Scientist: The target is a bacterial protein with a TetR-type helix-turn-helix domain, a family known for regulating transcription. We start with a 64-residue minibinder.

Target sequence: MPRQREFNETDVLEQALPVFWKSGYSATSIGDIVHASGVSRYGLYSAFGEKHHLFAQVMDHYSRKNITFMLGPMERDGAGMESIERYFDILTETIPSHDKRLGCLIGNASIELVKPHEQIAERISTHFERMRAAFENALTGAYAQRTDVLPRVPELADYLVGVAMGYLLCSKAGFSEEHIRRFVETSIELLP

Starting binder: RWRRRRKSRKAALLEYGEDYLAQTDLSEEDVAEALRASRAFLDSGNTELDDFMDFVEDAIAELQ

Backbone model:
Amino acid sequence: MPRQREFNETDVLEQALPVFWKSGYSATSIGDIVHASGVSRYGLYSAFGEKHHLFAQVMDHYSRKNITFMLGPMERDGAGMESIERYFDILTETIPSHDKRLGCLIGNASIELVKPHEQIAERISTHFERMRAAFENALTGAYAQRTDVLPRVPELADYLVGVAMGYLLCSKAGFSEEHIRRFVETSIELLP
Amino acid sequence: RWRRRRKSRKAALLEYGEDYLAQTDLSEEDVAEALRASRAFLDSGNTELDDFMDFVEDAIAELQ
């Protein structure tokens, strides 16, 4: 029984993540997390704090695992155009079935929460900067020999963040796989 | 220009997973083991990106 042993905080974050991801921050109660994790309300408060502190730690867990998996190849020294193409390839070749189109936990929070608690706002900002920096790193490598393009790399990184966000929004909005794939393909073809 | 040829979901996931695993601190033998396990996971019929991602990260954790 979980209550007979020390619970593993990482396991709780893994159990809380899908609940917040599916329902959003506002609609998820601490009671929902009690149910999903088997950890008492007082155990959750003792370990993580209030709901916004718990959610911030779920965001950290999501970033360490999900975001690192998706951005890691573009963040490496020596990343180039192939890493950008692979990022968008995996997104378009694995478009989720309709009932599994959850979007991005952090992207979803940025849209849901008009005035998030400071801890949540910080993680939203860090996430988008991480994405921009990953694209910028890979674009810099991709255009290393294109002095006509290099000055525009920061703008192209902003553009690719927008394309990635557009993909996730269109997916969550229920667009067909063909429509989403065409959007992404067209967007990538527009790169110099 | 971006390639237009499509891959199966399984092939796309394995290719991405191999690239991701190559950048870890795992030994070549452990990378090969993680890839074998990843292929078996996909062969069981689950080709969802998020589930595959979870599997790969768990495999890395178990091999360290």
């Amino acid at each position: 029984m979980p209550r007979q042993r020390e619970f593993n905080e990482t396991d709780v974050l893994e159990q809380a993540l899908p609940v917040f991801w599916k329902s959003g921050y506002s609609a998820t109660s601490i009671g929902d997390i009690v149910h999903a994790s088997g950890v008492s309300r007082y155990g959750l408060y003792s370990a993580f704090g209030e709901k916004h502190h718990l959610f911030a730690q779920v965001m950290d867990h999501y970033s360490r695992k999900n975001i690192t998996f998706m951005l890691g190849p573009m963040e490496r020294d020596g990343a180039g155009m192939e890493s950008i193409e692979r990022y968008f390839d995996i997104l378009t070749e694995t478009i989720p079935s309709h009932d599994k189109r959850l979007g991005c936990l952090i992207g979803n929070a940025s849209i849901e929460l008009v005035k998030p608690h400071e801890q949540i706002a910080e993680r939203i900002s860090t996430h988008f900067e991480r994405m921009r920096a990953a694209f910028e790193n890979a674009l810099t490598g991709a255009y290393a020999q294109r002095t006509d393009v290099l000055p525009r790399v920061p703008e192209l990184a902003d553009y690719l963040v927008g394309v990635a966000m557009g993909y996730l929004l269109c997916s969550k909005a229920g667009f067909s796989e063909e429509h989403i794939r065409r959007f992404v393909e067209t967007s990538i073809e527009l790169l110099p | 220009r971006w390639r237009r040829r499509r891959k199966s979901r399984k092939a796309a996931l394995l290719e991405y997973g191999e690239d991701y695993l190559a950048q870890t601190d795992l030994s070549e033998e452990d990378v090969a083991e993680a890839l074998r396990a990843s292929r078996a996971f996909l062969d069981s019929g689950n080709t969802e990106l998020d589930d595959f991602m979870d599997f790969v990260e768990d495999a890395i954790a178990e091999l360290q």

Where does it sit?

Colleague: On a mostly helical site, where the target's F69, M70, P73 and I90 form a nonpolar patch bordered by charged K65, R76, R86 and E93. The binder covers it with helices 1 and 3 and its N-terminal loop. All structures and binding effects here are computed, and only experiments could confirm them.

Scientist: What happens with Y to F at binder position 20, plus E to K at 57?

Colleague: That mutant ranks far worse, with no reliable docked structure. Y20 lies against the target's F69 and P73, and E57 against its K65. Lysine may repel K65, but the two swaps aren't separated.

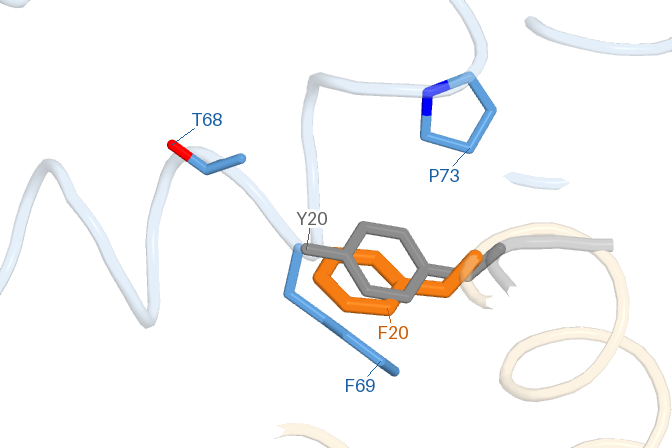
Y20F overlaid on the starting pose near T68, F69 and P73, with the old side chain gray, the new one orange and target residues blue. Dashes in these pictures mark polar contacts in a single prediction; only those that persist from model to model count as bonds in the text.

Scientist: How about K to R at 7, R to K at 9, L to K at 13 and D to E at 19?

Colleague: Predicted affinity falls sharply, and the binder's placement becomes uncertain. Originally, K7 grazes the target's E93, R9 hydrogen-bonds to its I95 backbone, and D19 pairs with R76 and R86. L13 rests on I90 and T94, where a charge could be costly, though any of these swaps might contribute.

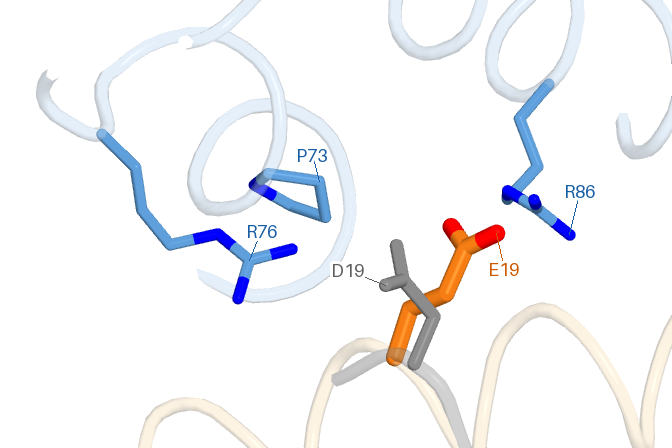
D19E overlaid on the starting pose beside the target's P73, R76 and R86.

Scientist: And A to V at 12 with E to F at 57?

Colleague: This ranks better and becomes the current lead. In helix 1, valine keeps alanine's contact with the target's E93 and adds I90. In helix 3, phenylalanine reaches beyond K65 to N66 and F69. Both cover more nonpolar surface, so either could explain the gain.

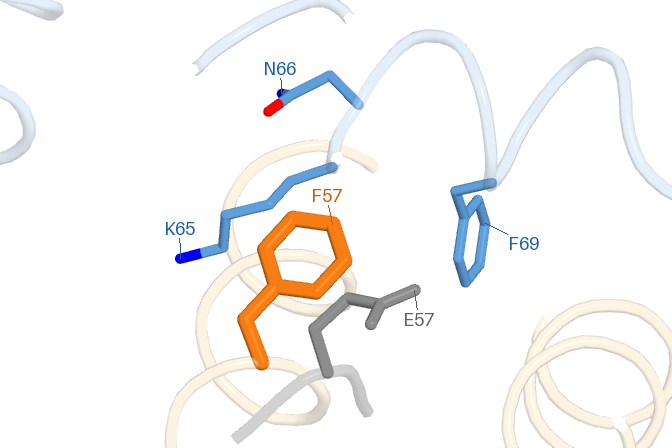
E57F beside the target's K65, N66 and F69.

Scientist: From there, what does F to D at 57 do?

Colleague: It ranks far worse. Aspartate hardly reaches the target's K65 and leaves N66 and F69, while the binder's L49 loses M70. A negative charge near lysine apparently cannot replace the ring's packing.

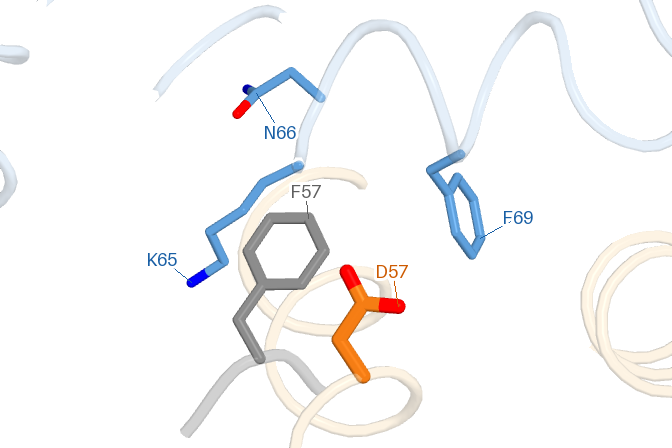
F57D near the target's K65, N66 and F69.

Scientist: What about R to S at 9 and Q to F at 23?

Colleague: Predicted affinity falls. Serine keeps the hydrogen bond R9 makes to the target's E93 backbone in this lead, but loses T94. Position 23 touches R76 either way. Shortening residue 9 is a plausible cause, though it isn't isolated.

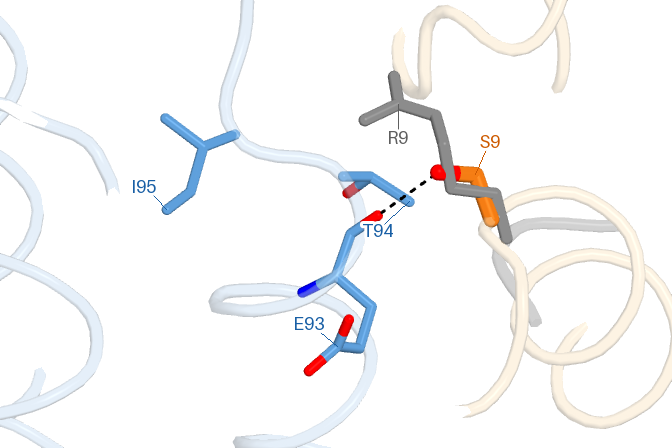
R9S beside the target's E93, T94 and I95.

Scientist: Suppose D goes to Q at 50?

Colleague: The ranking is essentially unchanged, so D50 stays. Glutamine still sits against the target's W21 and adds a hydrogen bond to N66. That bond may merely replace one to water.

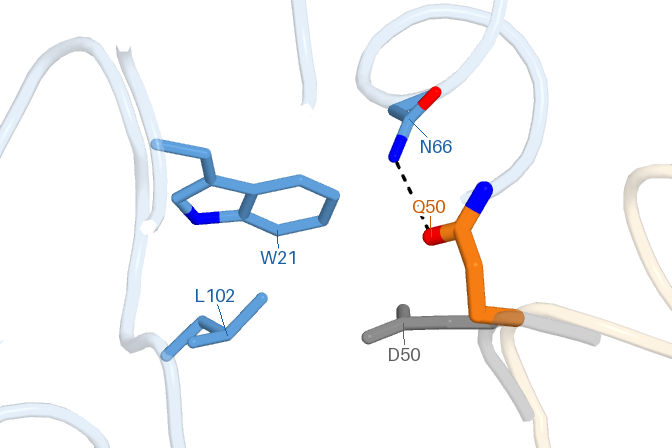
D50Q among the target's W21, N66 and L102.

Scientist: Take E to D at 15 together with F to L at 57.

Colleague: The pair ranks worse. The shorter acid loses E15's salt bridge to the target's R86, and leucine keeps K65 but gives up N66 and F69. Each preserves the general chemistry while sacrificing reach, and either could be responsible.

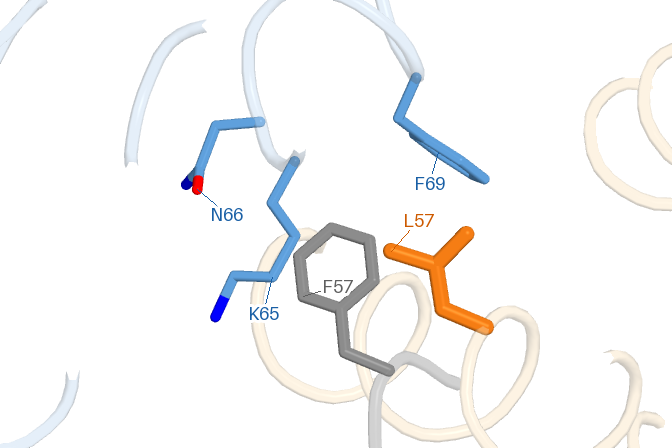
F57L near the target's K65, N66 and F69.

Scientist: What comes of L to Y at 13?

Colleague: A large fall in predicted affinity. Tyrosine touches the target's I90 in place of T94, and the binder's R9 and L49 lose T94 and M70 respectively. The ring may be too bulky here, disturbing the surrounding fit.

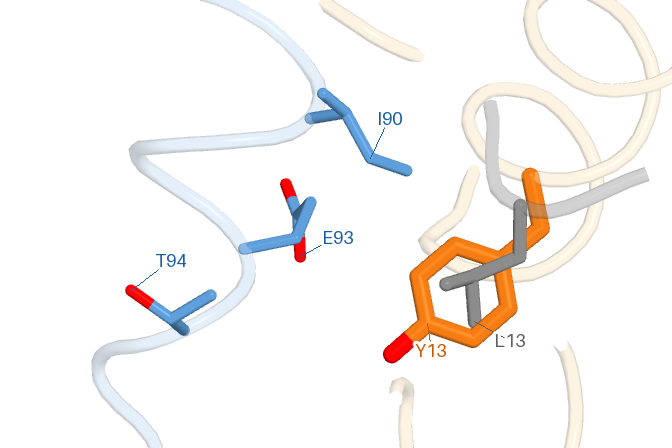
L13Y beside the target's I90, E93 and T94.

Scientist: And R to H at 9 with Y to K at 20?

Colleague: It ranks far worse, and no dependable binding arrangement emerges. In the current lead, R9 meets the target's E93 and T94, while Y20 covers T68 and F69. Histidine has less reach, and lysine brings charge to an aromatic contact; both are possible causes.

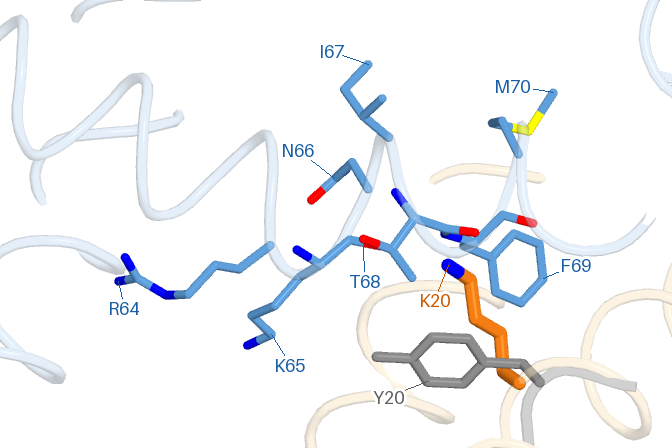
Y20K overlaid on the lead's pose alongside target residues R64 through M70.

Scientist: How does M to I at 53 fare?

Colleague: Predicted affinity rises, making this the current lead. Methionine contacts the target's N66 and F69; isoleucine keeps both and adds K65 and M70. Its branched, less flexible side chain probably fits this surface more snugly.

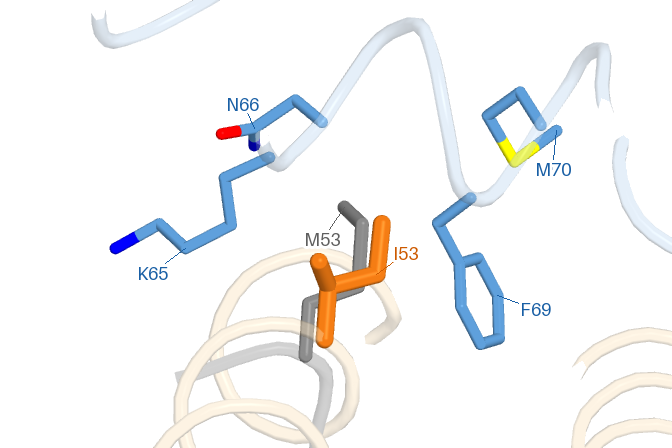
M53I against the target's K65, N66, F69 and M70.

Scientist: What if R becomes Y at 9?

Colleague: That ranks far worse. Tyrosine lies against the target's E93 and T94, but arginine's hydrogen bond to the I95 backbone disappears, as does the binder's I53 contact with M70. This lone swap suggests the position needs a long, flexible hydrogen-bond donor.

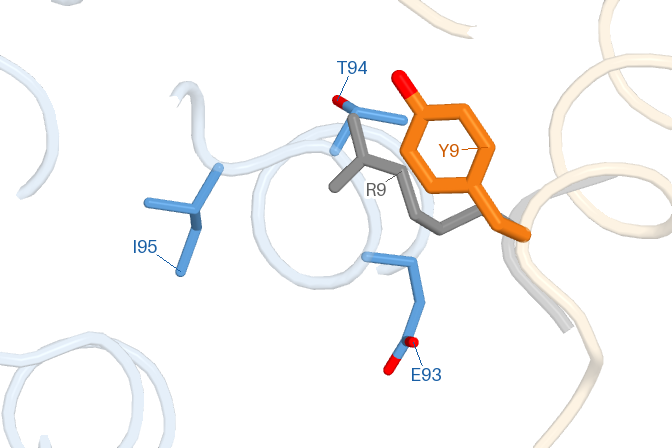
R9Y beside the target's E93, T94 and I95.

Scientist: Consider R to G at 4, Y to F at 20, Q to I at 23 and A to R at 37.

Colleague: The mutant ranks better, and all four carry forward into the current lead. Positions 4 and 37 have no consistent target contact before or after. F20 retains the target's T68 and F69, and I23 retains G72 and R76. Less polar side chains may suit those spots, but the contacts don't explain the gain or single out a swap. Since Y to F at 20 is tolerated here, suspicion for the first mutant shifts toward K57.

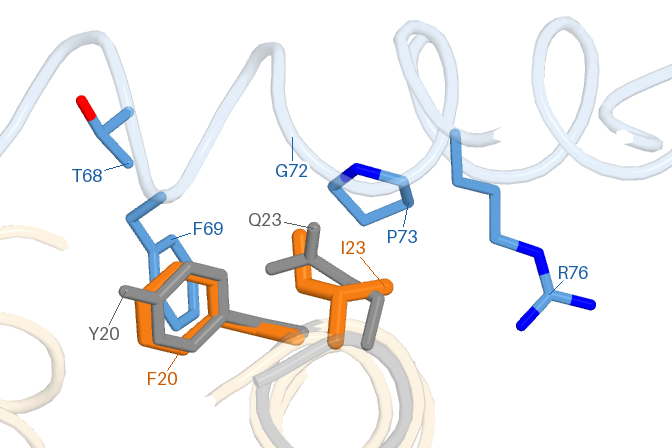
Y20F and Q23I near the target's T68, F69, G72, P73 and R76.

Scientist: What does R to K at 6 change?

Colleague: Predicted affinity holds about level, and R6 stays. This loop arginine forms a salt bridge with the target's E93 but also sits near positively charged R181. Lysine keeps neither contact, so the lost attraction and repulsion may cancel.

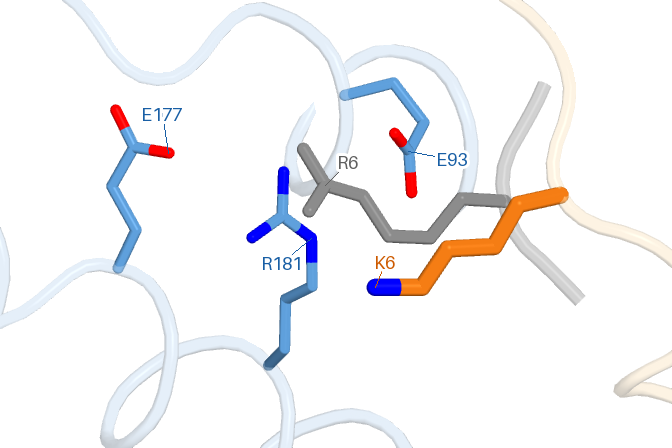
R6K near the target's E93, E177 and R181.

Scientist: And R to Y at 1?

Colleague: It ranks about the same, so it isn't kept. Arginine makes no lasting contact, and tyrosine only brushes the target's E189. The binder's tip seems too peripheral to matter much.

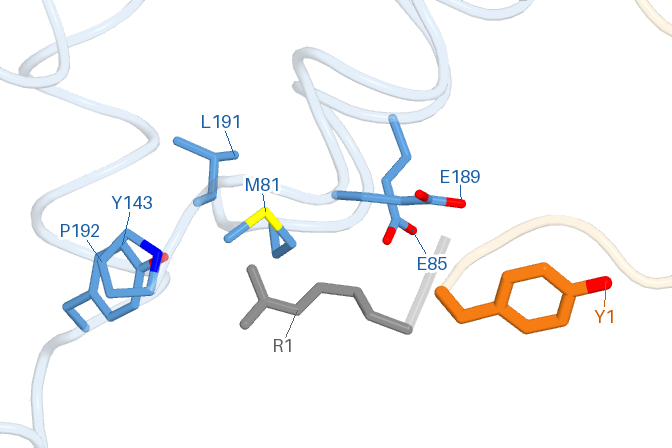
R1Y near the target's M81, E85, Y143 and E189.

Scientist: How about E to R at 15, Y to F at 16, I to L at 53 and F to Q at 57?

Colleague: Predicted affinity falls. R15 replaces a salt bridge with a like charge beside the target's R86. F16 keeps most of tyrosine's packing but loses Y87 and the hydrogen bond to the M70 backbone. L53 has the same partners as I53, while Q57 gains a hydrogen bond to the K65 backbone and loses F69. The cost can't be assigned to one swap.

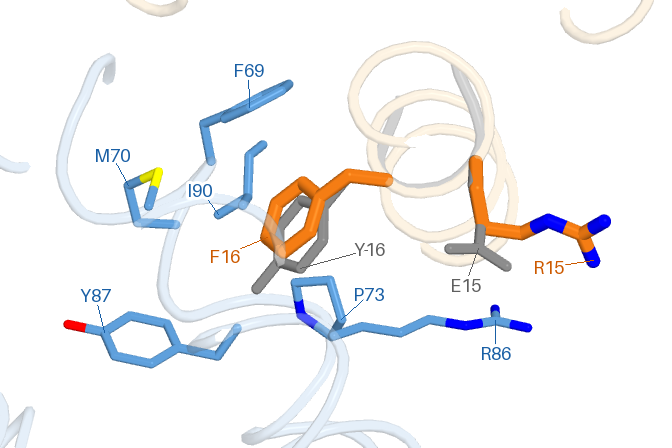
Y16F and E15R among the target's F69, M70, P73, R86, Y87 and I90.

Scientist: What about R to Q at 6 with V to Y at 56?

Colleague: This one ranks worse. Glutamine drops the contacts with the target's E93 and R181, while residue 56 touches F69 either way. Lysine at 6 loses the same contacts at no evident cost, so tyrosine's bulk is the likelier problem, though the contacts show no clash.

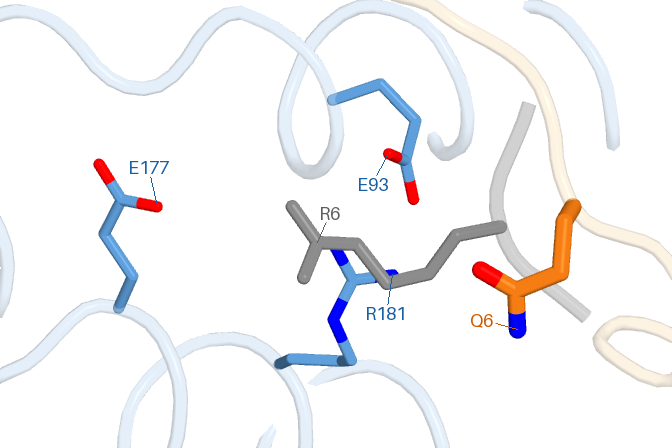
R6Q near the target's E93, E177 and R181.

Scientist: And Y to G at 16, E to R at 18, E to D at 48 and F to N at 52?

Colleague: Predicted affinity falls steeply, with no trustworthy placement on the target. In the current lead, Y16 spans the nonpolar patch, F52 meets the target's F69, E48 touches K100, and E18 has no regular partner. Removing both rings probably hollows out the interface, and glycine may also destabilize helix 1, but neither effect is isolated.

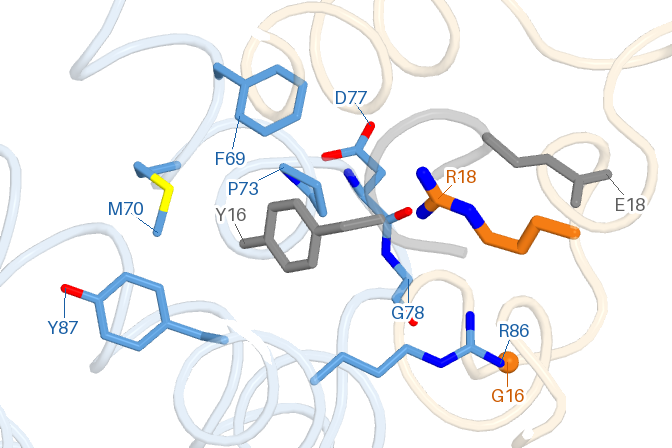
Y16G and E18R overlaid on the lead's pose near the target's F69, M70, P73, R86 and Y87.

Scientist: Which design comes out best overall?

Colleague: The current lead, which ranks far better than the start and has a confidently predicted interface. It carries R to G at 4, A to V at 12, Y to F at 20, Q to I at 23, A to R at 37, M to I at 53 and E to F at 57.

Final binder: RWRGRRKSRKAVLLEYGEDFLAITDLSEEDVAEALRRSRAFLDSGNTELDDFIDFVFDAIAELQ

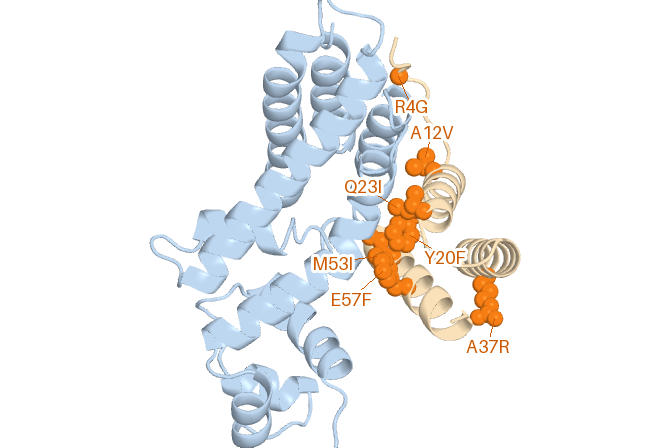
The final complex, with the target pale blue, the binder pale orange and side chains that differ from the start as orange spheres.

Scientist: So what does this target want from a binder?

Colleague: The predictions favor close nonpolar packing around the target's F69, M70 and I90. On the binder, that means rings at 16, 20, 52 and 57, and compact aliphatic residues at 12, 13, 53 and 56. Around that core, they favor arginine at 9 to reach the target's backbone, Y16's hydroxyl for the M70 backbone, and acids at 15 and 19 facing R86. The binder's W2 also packs against F88 and I188, though no mutant tests it.

Single swaps give the firmest evidence: isoleucine beats methionine at 53, while tyrosine at 9 or 13 and aspartate at 57 are costly. Combined swaps caution more tentatively against charge in the nonpolar core, stripping out its rings, or putting a positive residue beside R86.